# Designing a helical minibinder against a Helicobacter TIGR00725 family protein

A surface that mixes hydrocarbon with polar groups poses a double problem: a binder must cover the nonpolar side chains without leaving charges and hydroxyls buried and unpaired. The site on this TIGR00725 family protein, from an unclassified Helicobacter, spread such a mixture across helices, strands and loops.

Target sequence: MKIIAVCGNASTKGLSETTLELAYEAGKAIIDNGYTLACGGLGGLMELACKGARDSKNHKPNTIIGILPNYDRSIANPYVDLALPIGFDMARNLSLVSLSHAVIAVGGGSGTLNELSASWQLGKLIVGLGSEGYAGKLAGSKLDDRREDMIYKASSAKEALDIINSKLPLYEGKFFTGIKK

Starting 63-residue binder: DPFEHADEAIKLAVEAALKIAKTDKKLMKEYKKLRKKAKKSGDLDERLDMVEDFMKDVHKKYQ

Predicted starting complex, target first:
């Protein structure tokens, strides 16, 4: 199983239609390419990505995972098909990125920045998708000098998945939960 | 097993959470026992209820 995290705003407020479409298309493309989607399981861009994943003709049960901040599985958006009651509130962001093989960020405020920073420190393959939010601002850049790669830039869901398909083998065997010593 | 994919996803998520919480290896062993027991259920909701109860107990320990 290969898990692609989608990180983005929990609300669509103030986001362009282009950014909303990118979230939906990223979710669909993840499933189209035979990956499993994981996210925080709530609303906004997460919900749109889950909806896109559901709309894939390649969709299979339990391939759209919500890593939830509490133990109430019913808070998951309606397109999640495996709601996981992990808990730990905002700290679940670390669980989400830690269990994922790659991360796609779309839009994003401070919560997405938290996930991008954690993904960077954990040695994950990271794609910033589109031009809005921290995903757009950080796409094509390094957060610091600890890594030789970058947050890769994509302008479409297809480009994001092309990057993941080509680069993911370079990250296999480098799973790092290096938050603890 | 129609839940093999779900069970592997559950395992990855729980183990990540336990490592992030810097829990002792006793909790990891308890989860492995729980996972064996949960896999005997033919109902995914029953498996998820068992995981939910486990994660609640972990949370109480680390409040």
């Amino acid at each position: 199983m290969k898990i692609i995290a989608v990180c983005g705003n929990a609300s669509t407020k103030g986001l362009s239609e282009t950014t909303l479409e990118l979230a939906y298309e990223a979710g669909k493309a993840i499933i189209d390419n035979g990956y499993t989607l994981a996210c925080g399981g709530l609303g906004g861009l997460m919900e749109l990505a889950c909806k896109g994943a559901r709309d894939s003709k390649n969709h299979k049960p339990n391939t759209i995972i919500g890593i939830l901040p509490n133990y109430d599985r019913s808070i998951a958006n309606p397109y999640v098909d495996l709601a996981l009651p992990i808990g730990f509130d905002m700290a679940r962001n670390l669980s989400l990125v830690s269990l994922s093989h790659a991360v796609i960020a779309v839009g994003g405020g401070s919560g997405t920045l938290n996930e991008l920073s954690a993904s960077w420190q954990l040695g994950k393959l990271i794609v910033g998708l589109g031009s809005e939010g921290y995903a757009g601002k950080l796409a094509g850049s390094k957060l610091d000098d600890r890594r030789e790669d970058m947050i890769y830039k994509a302008s479409s869901a297809k480009e994001a998945l092309d990057i993941i398909n080509s680069k993911l083998p370079l990250y296999e065997g480098k799973f790092f939960t290096g938050i603890k010593k | 097993d129609p839940f093999e994919h779900a069970d592997e996803a559950i395992k990855l998520a729980v183990e990540a959470a336990l490592k992030i919480a810097k829990t002792d290896k006793k909790l990891m062993k308890e989860y492995k026992k729980l996972r064996k027991k949960a896999k005997k259920s033919g109902d995914l909701d029953e498996r998820l209820d068992m995981v939910e109860d486990f994660m609640k107990d972990v949370h109480k320990k680390y409040q």

All structures and binding outcomes were computed predictions, with no affinity measurements behind them. Each mutant was made from the running best and compared with it. Residues belong to the binder unless assigned to the target.

## 1. F3W+L44I+L48R+E52I

F3W+L44I+L48R+E52I was predicted to reduce binding sharply, and no reliable pose emerged. In helix 3, L48 had rested against target R73 and L82, while E52 had formed a salt bridge with that arginine. Placing R48 beside a positive charge may have been costly, although its effect could not be separated from the other substitutions.

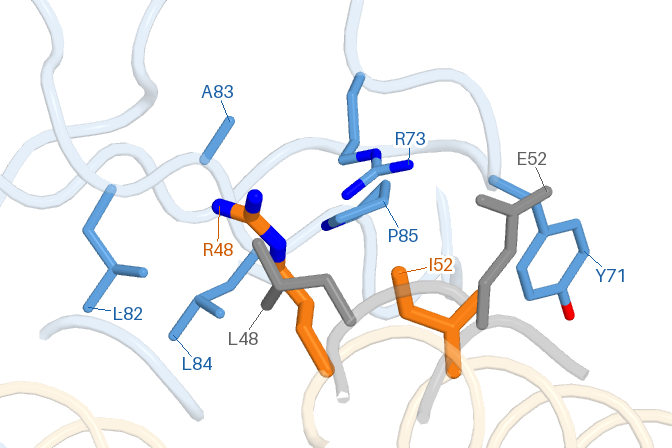
L48R and E52I near target Y71, R73, L82 and P85, with old side chains gray, new ones orange and target residues blue. Only one of the repeated predictions is pictured each time, with dashes for its possible hydrogen bonds; the discussion ignores those that don't recur across predictions.

## 2. A16I

Against the starting design, A16I was predicted to bind more tightly, and it became the running best. In helix 1, alanine had contacted target S95, whereas isoleucine reached target S98, L99 and T177. Neighbouring L12 also gained target L99, although A9 lost target I65. The larger side chain probably covered nonpolar surface beyond a methyl group's reach.

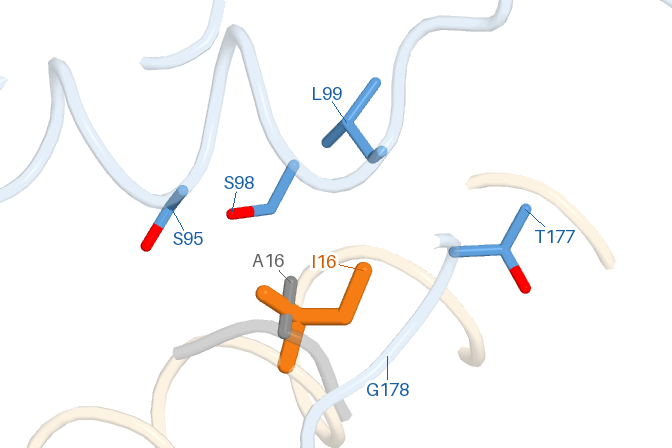
A16I beside target S95, S98, L99 and T177.

## 3. E52A

E52A left the binder about equally good in prediction and was not retained. Alanine kept contact with target P85 but gave up target Y71 and the salt bridge to target R73. Either that ion pair contributed little, as is common near solvent, or new packing, including V51 against target P85, compensated.

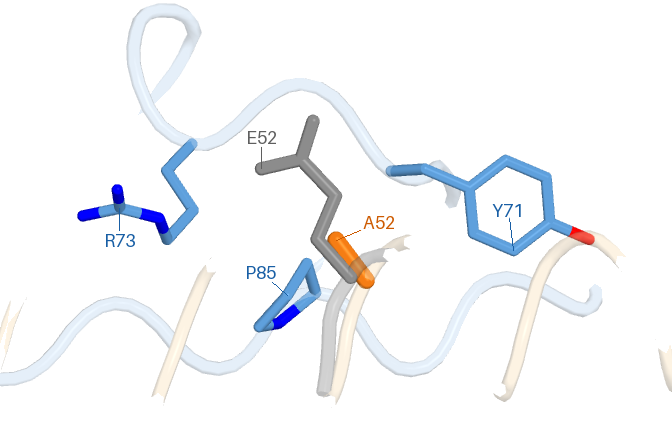
E52A beside target Y71, R73 and P85.

## 4. I10L+L12R+K19D+M55S

I10L+L12R+K19D+M55S was, by prediction, probably a far worse binder, and it could not be placed with confidence. L12 had covered target L99, K19 target I179, and M55 target Y71 and I86. Exchanging leucine and methionine for charged and small polar side chains plausibly weakened both contacting helices.

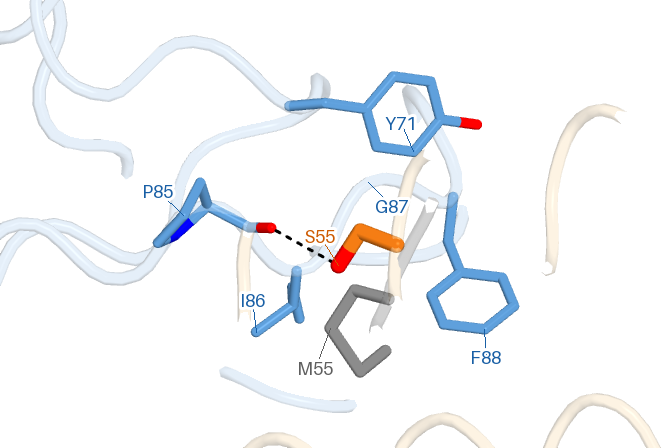
M55S near target Y71, I86 and F88.

## 5. E8V

The predicted call for E8V was a large reduction in binding, with no dependable pose. E8, in helix 1, had lain against target M1, a contact too modest to explain the loss. Replacing a polar, helix-compatible residue with hydrophobic, β-branched valine may have disturbed this turn.

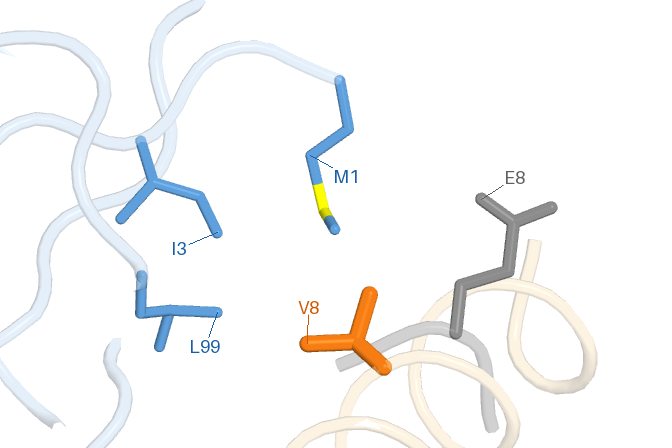
E8V near target M1, I3 and L99.

## 6. E52P

Relative to the running best, E52P was predicted to bind much more weakly. Proline still met target Y71 and P85 but lost the salt bridge to target R73. Because alanine had shed that bridge harmlessly, the likelier cause was distortion of helix 3, since proline lacks the amide hydrogen needed for helical hydrogen bonding. Helix 1 contacts also changed, with L12 leaving target L99 and A13 leaving target I86.

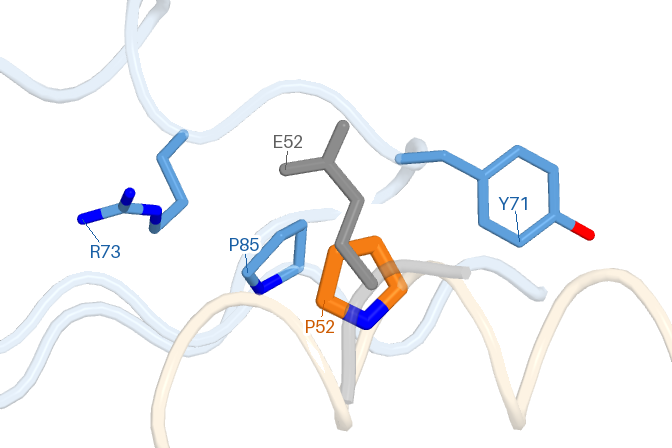
E52P beside target Y71, R73 and P85.

## 7. A9M+L48F+E52W+H59F

A9M+L48F+E52W+H59F left a far weaker predicted binder with no settled pose. A9 had sat against target M1, and the other replaced residues had lined target Y71, R73, L82 and P85. Their combined enlargement may have overfilled the interface, and phenylalanine could not reproduce the hydrogen bond from H59 to target Y71.

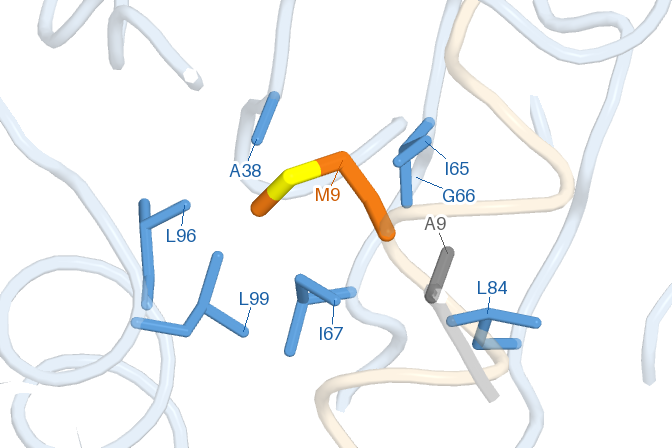
A9M, with the mutant laid onto the earlier pose, near target I65, I67, L84 and L99.

## 8. K19F

K19F was computed to be probably a worse binder. The helix 1 lysine had leaned on target I179; phenylalanine instead met target F176 and T177, and L12 lost target L99. The new aromatic contact apparently failed to repay the packing that was lost.

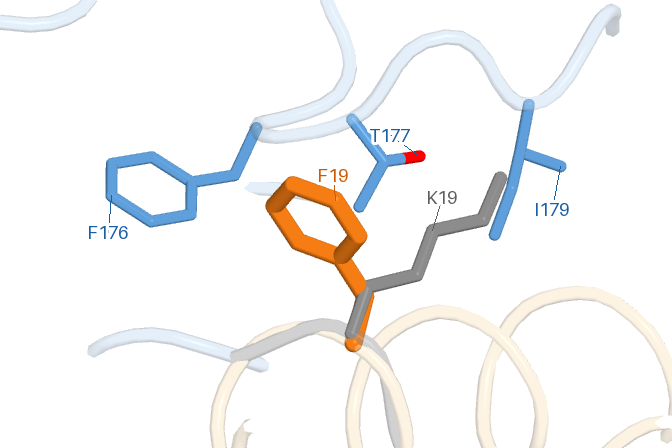
K19F beside target F176, T177 and I179.

## 9. A21V

A21V was predicted to reduce binding greatly. Both alanine and valine contacted target F88, so the contacts offered no explanation. Branching right beside the backbone may have fitted poorly at this point in helix 1.

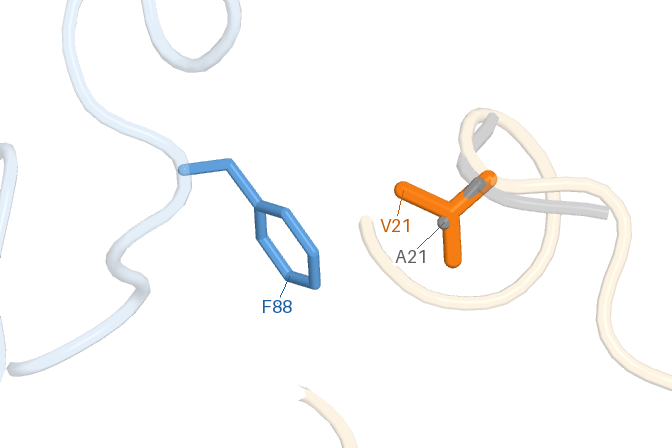
A21V beside target F88.

## 10. L27F+K29R+E52A+H59N

Compared with the running best, L27F+K29R+E52A+H59N was predicted to bind more tightly, and all four substitutions were carried forward. H59 had engaged only target Y71. Asparagine lost the hydrogen bond there but kept the packing, reached target G87 and F88, and hydrogen-bonded to the backbone of target I86 and F88.

A side-chain amide suits an exposed loop backbone because it both donates and accepts hydrogen bonds. Positions 27 and 29, in helix 2, made no lasting target contact, and E52A alone had been neutral. H59N was therefore a plausible contributor, though not an isolated one.

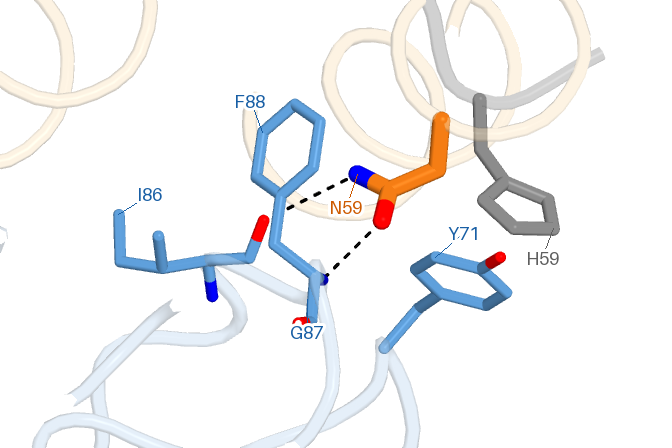
H59N beside target Y71, I86, G87 and F88.

## 11. A6T+E8W+A13R+V51T

A6T+E8W+A13R+V51T made the binder much weaker in prediction and left its placement uncertain. A6 had fitted against target N62 and L82, A13 against target I86, and V51 against target P85. These compact nonpolar contacts may have tolerated neither extra polarity nor arginine's bulk, while tryptophan added further volume.

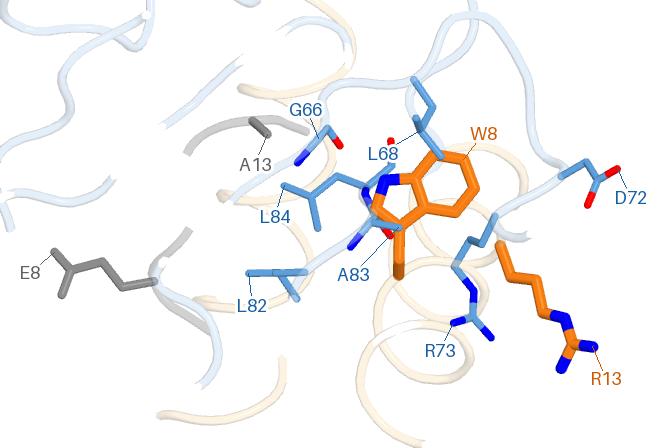
A13R and E8W, laid onto the earlier pose, near target L68, R73, L82 and L84.

## 12. H5F+I10W+I16L+K56M

H5F+I10W+I16L+K56M was modelled as probably a far worse binder, lacking a trustworthy pose. H5 had hydrogen-bonded to target T36 and the backbone of target N62, which phenylalanine's ring cannot do. Tryptophan may also have crowded position 10, where isoleucine had grazed target L84, but no single cause was established.

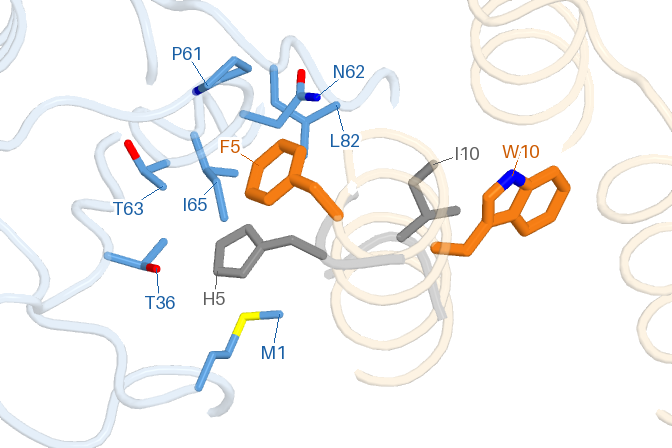
H5F and I10W, laid onto the earlier pose, near target M1, T36, N62 and L82.

## 13. A17T

A17T was predicted to do essentially nothing to binding, and the running best stood. Alanine had only brushed target I86, F88 and S95; threonine packed against the phenylalanine and hydrogen-bonded to the serine. M55 also gained target F88, but N59 lost its bonds to the target backbone, so gains and losses may have cancelled.

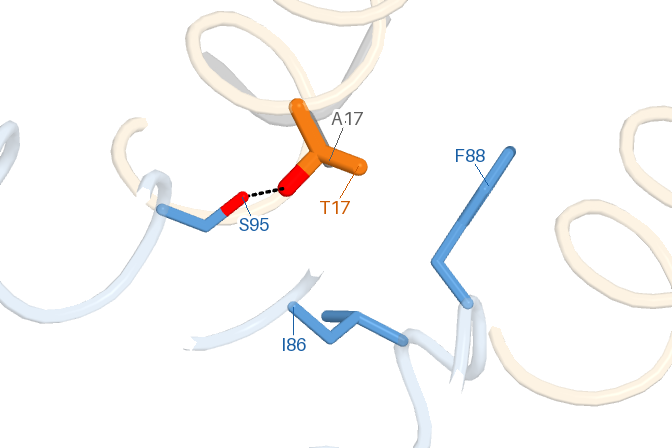
A17T beside target I86, F88 and S95.

## 14. E8Q

The E8Q mutant and the running best were predicted to bind about equally, and the substitution was not kept. Glutamine, like glutamate, only skimmed target M1, while I16 gained target S95. Read alongside E8V, this suggested that shape or polarity mattered more than charge at position 8.

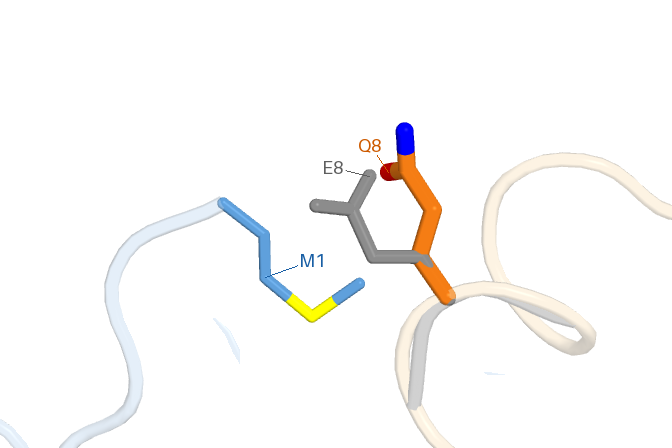
E8Q beside target M1.

## 15. A17T+K19S+A21L+D57E

A17T+K19S+A21L+D57E yielded a stronger predicted binder, which became the running best. T17 packed against target I86 and F88 and hydrogen-bonded to target S95. L21 maintained contact with target F88 and M55 joined it, while N59 again lost its backbone bonds. S19 scarcely reached target I179, and E57 had no stable target partner.

Since A17T alone had been neutral, the gain seemed to require at least one companion. Leucine, which branches farther from the backbone than valine and favors helices, may have covered target F88 more comfortably, but it was not tested alone.

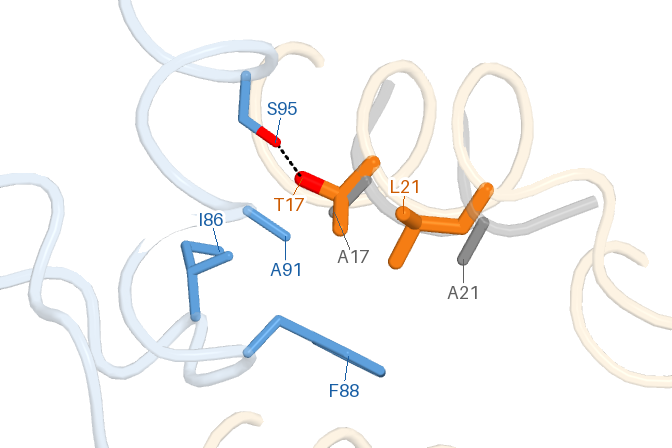
A17T and A21L beside target I86, F88, A91 and S95.

## 16. I10E+A13G+I20Y+K56Y

I10E+A13G+I20Y+K56Y was expected to be a much worse binder, and no convincing pose was found. I20 had nestled among target L94, S95 and F176, where tyrosine may have been too large. Glycine removed the methyl group facing target I86 and could have loosened helix 1, while E10 introduced charge near target L84. Any of these might have contributed.

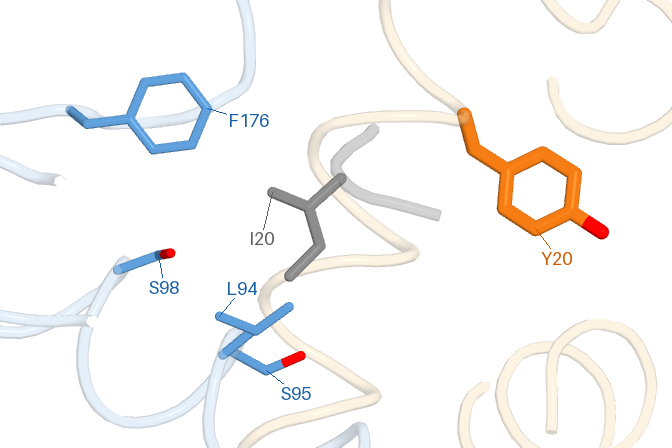
I20Y, laid onto the earlier pose, near target L94, S95, S98 and F176.

## 17. P2S

The predicted call for P2S was no appreciable change in binding, and it was not adopted. Neither residue made persistent target contact from the N-terminal loop, consistent with a position outside the interface.

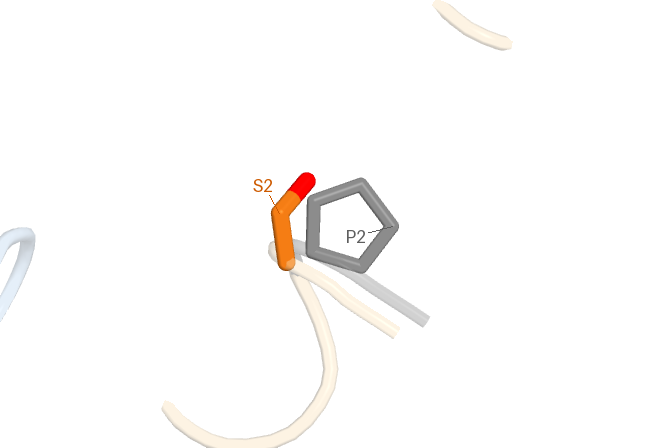
P2S, with no target residue close enough to be drawn.

## 18. A6V+E15R+I20R+L48M

Set against the running best, A6V+E15R+I20R+L48M was predicted to bind far more weakly. R20 traded packing against target L94, S95 and F176 for a hydrogen bond to target S98. V6 kept alanine's partners, but adjacent H5 lost its hydrogen bonds to target T36 and N62. M48 added target L84, and R15 merely grazed target I179. The losses at both ends of helix 1 probably outweighed these additions.

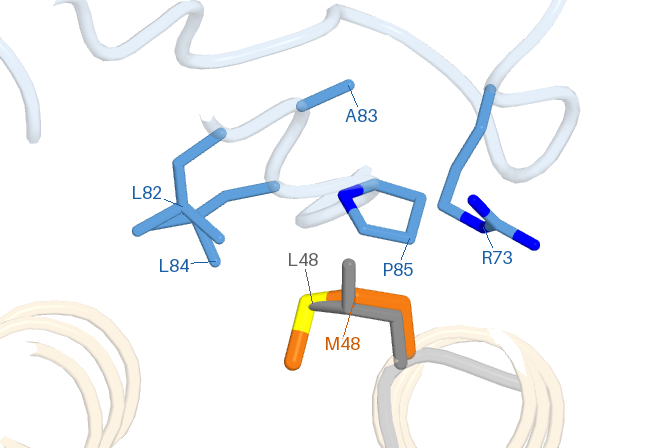
L48M beside target R73, L82, L84 and P85.

## The final design and the preferences of the site

Mutant 15 was the overall best, with a confidently modelled interface and far better predicted binding than the start. It carried A16I+A17T+K19S+A21L+L27F+K29R+E52A+D57E+H59N.

Final sequence: DPFEHADEAIKLAVEITLSILKTDKKFMREYKKLRKKAKKSGDLDERLDMVADFMKEVNKKYQ

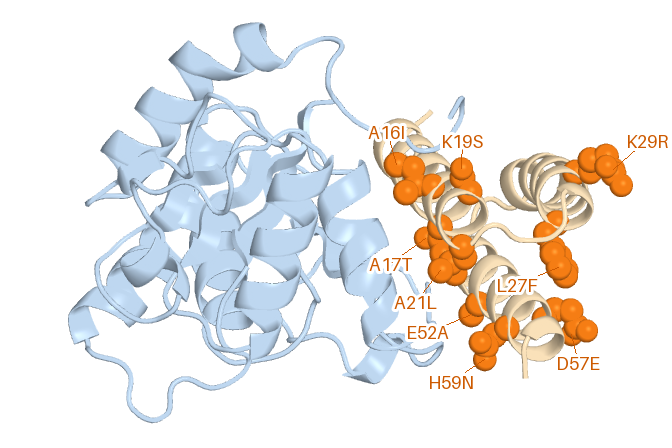
The final complex, with the target pale blue, the binder pale orange and side chains that differ from the start as orange spheres.

Along helix 1, the predictions favored aliphatic side chains: L12 and I16 over target L99, I20 against target L94 and F176, and L21 against target F88. Only A16I was shown to help by itself. Alanines at 6, 9 and 13 appeared to permit close approach, while H5 supplied hydrogen bonds to target T36 and N62, and T17 to target S95.

Along helix 3, the favored design paired acidic D45 and D49 with target R73, although neither was varied. Nonpolar L48, V51, A52 and M55 covered target L82, P85, I86 and F88, while K56 packed against target Y71 and the amide of N59 hydrogen-bonded to it. Charge at 8 and 52 appeared dispensable.

The predictions disfavored proline at 52, valine at 8 or 21, and phenylalanine at 19. Less certainly, because the evidence came from combined substitutions, they argued against enlarging the interfacial alanines of helix 1, removing the polar ring of H5, or placing charged or polar groups at 12, 20, 48 and 55.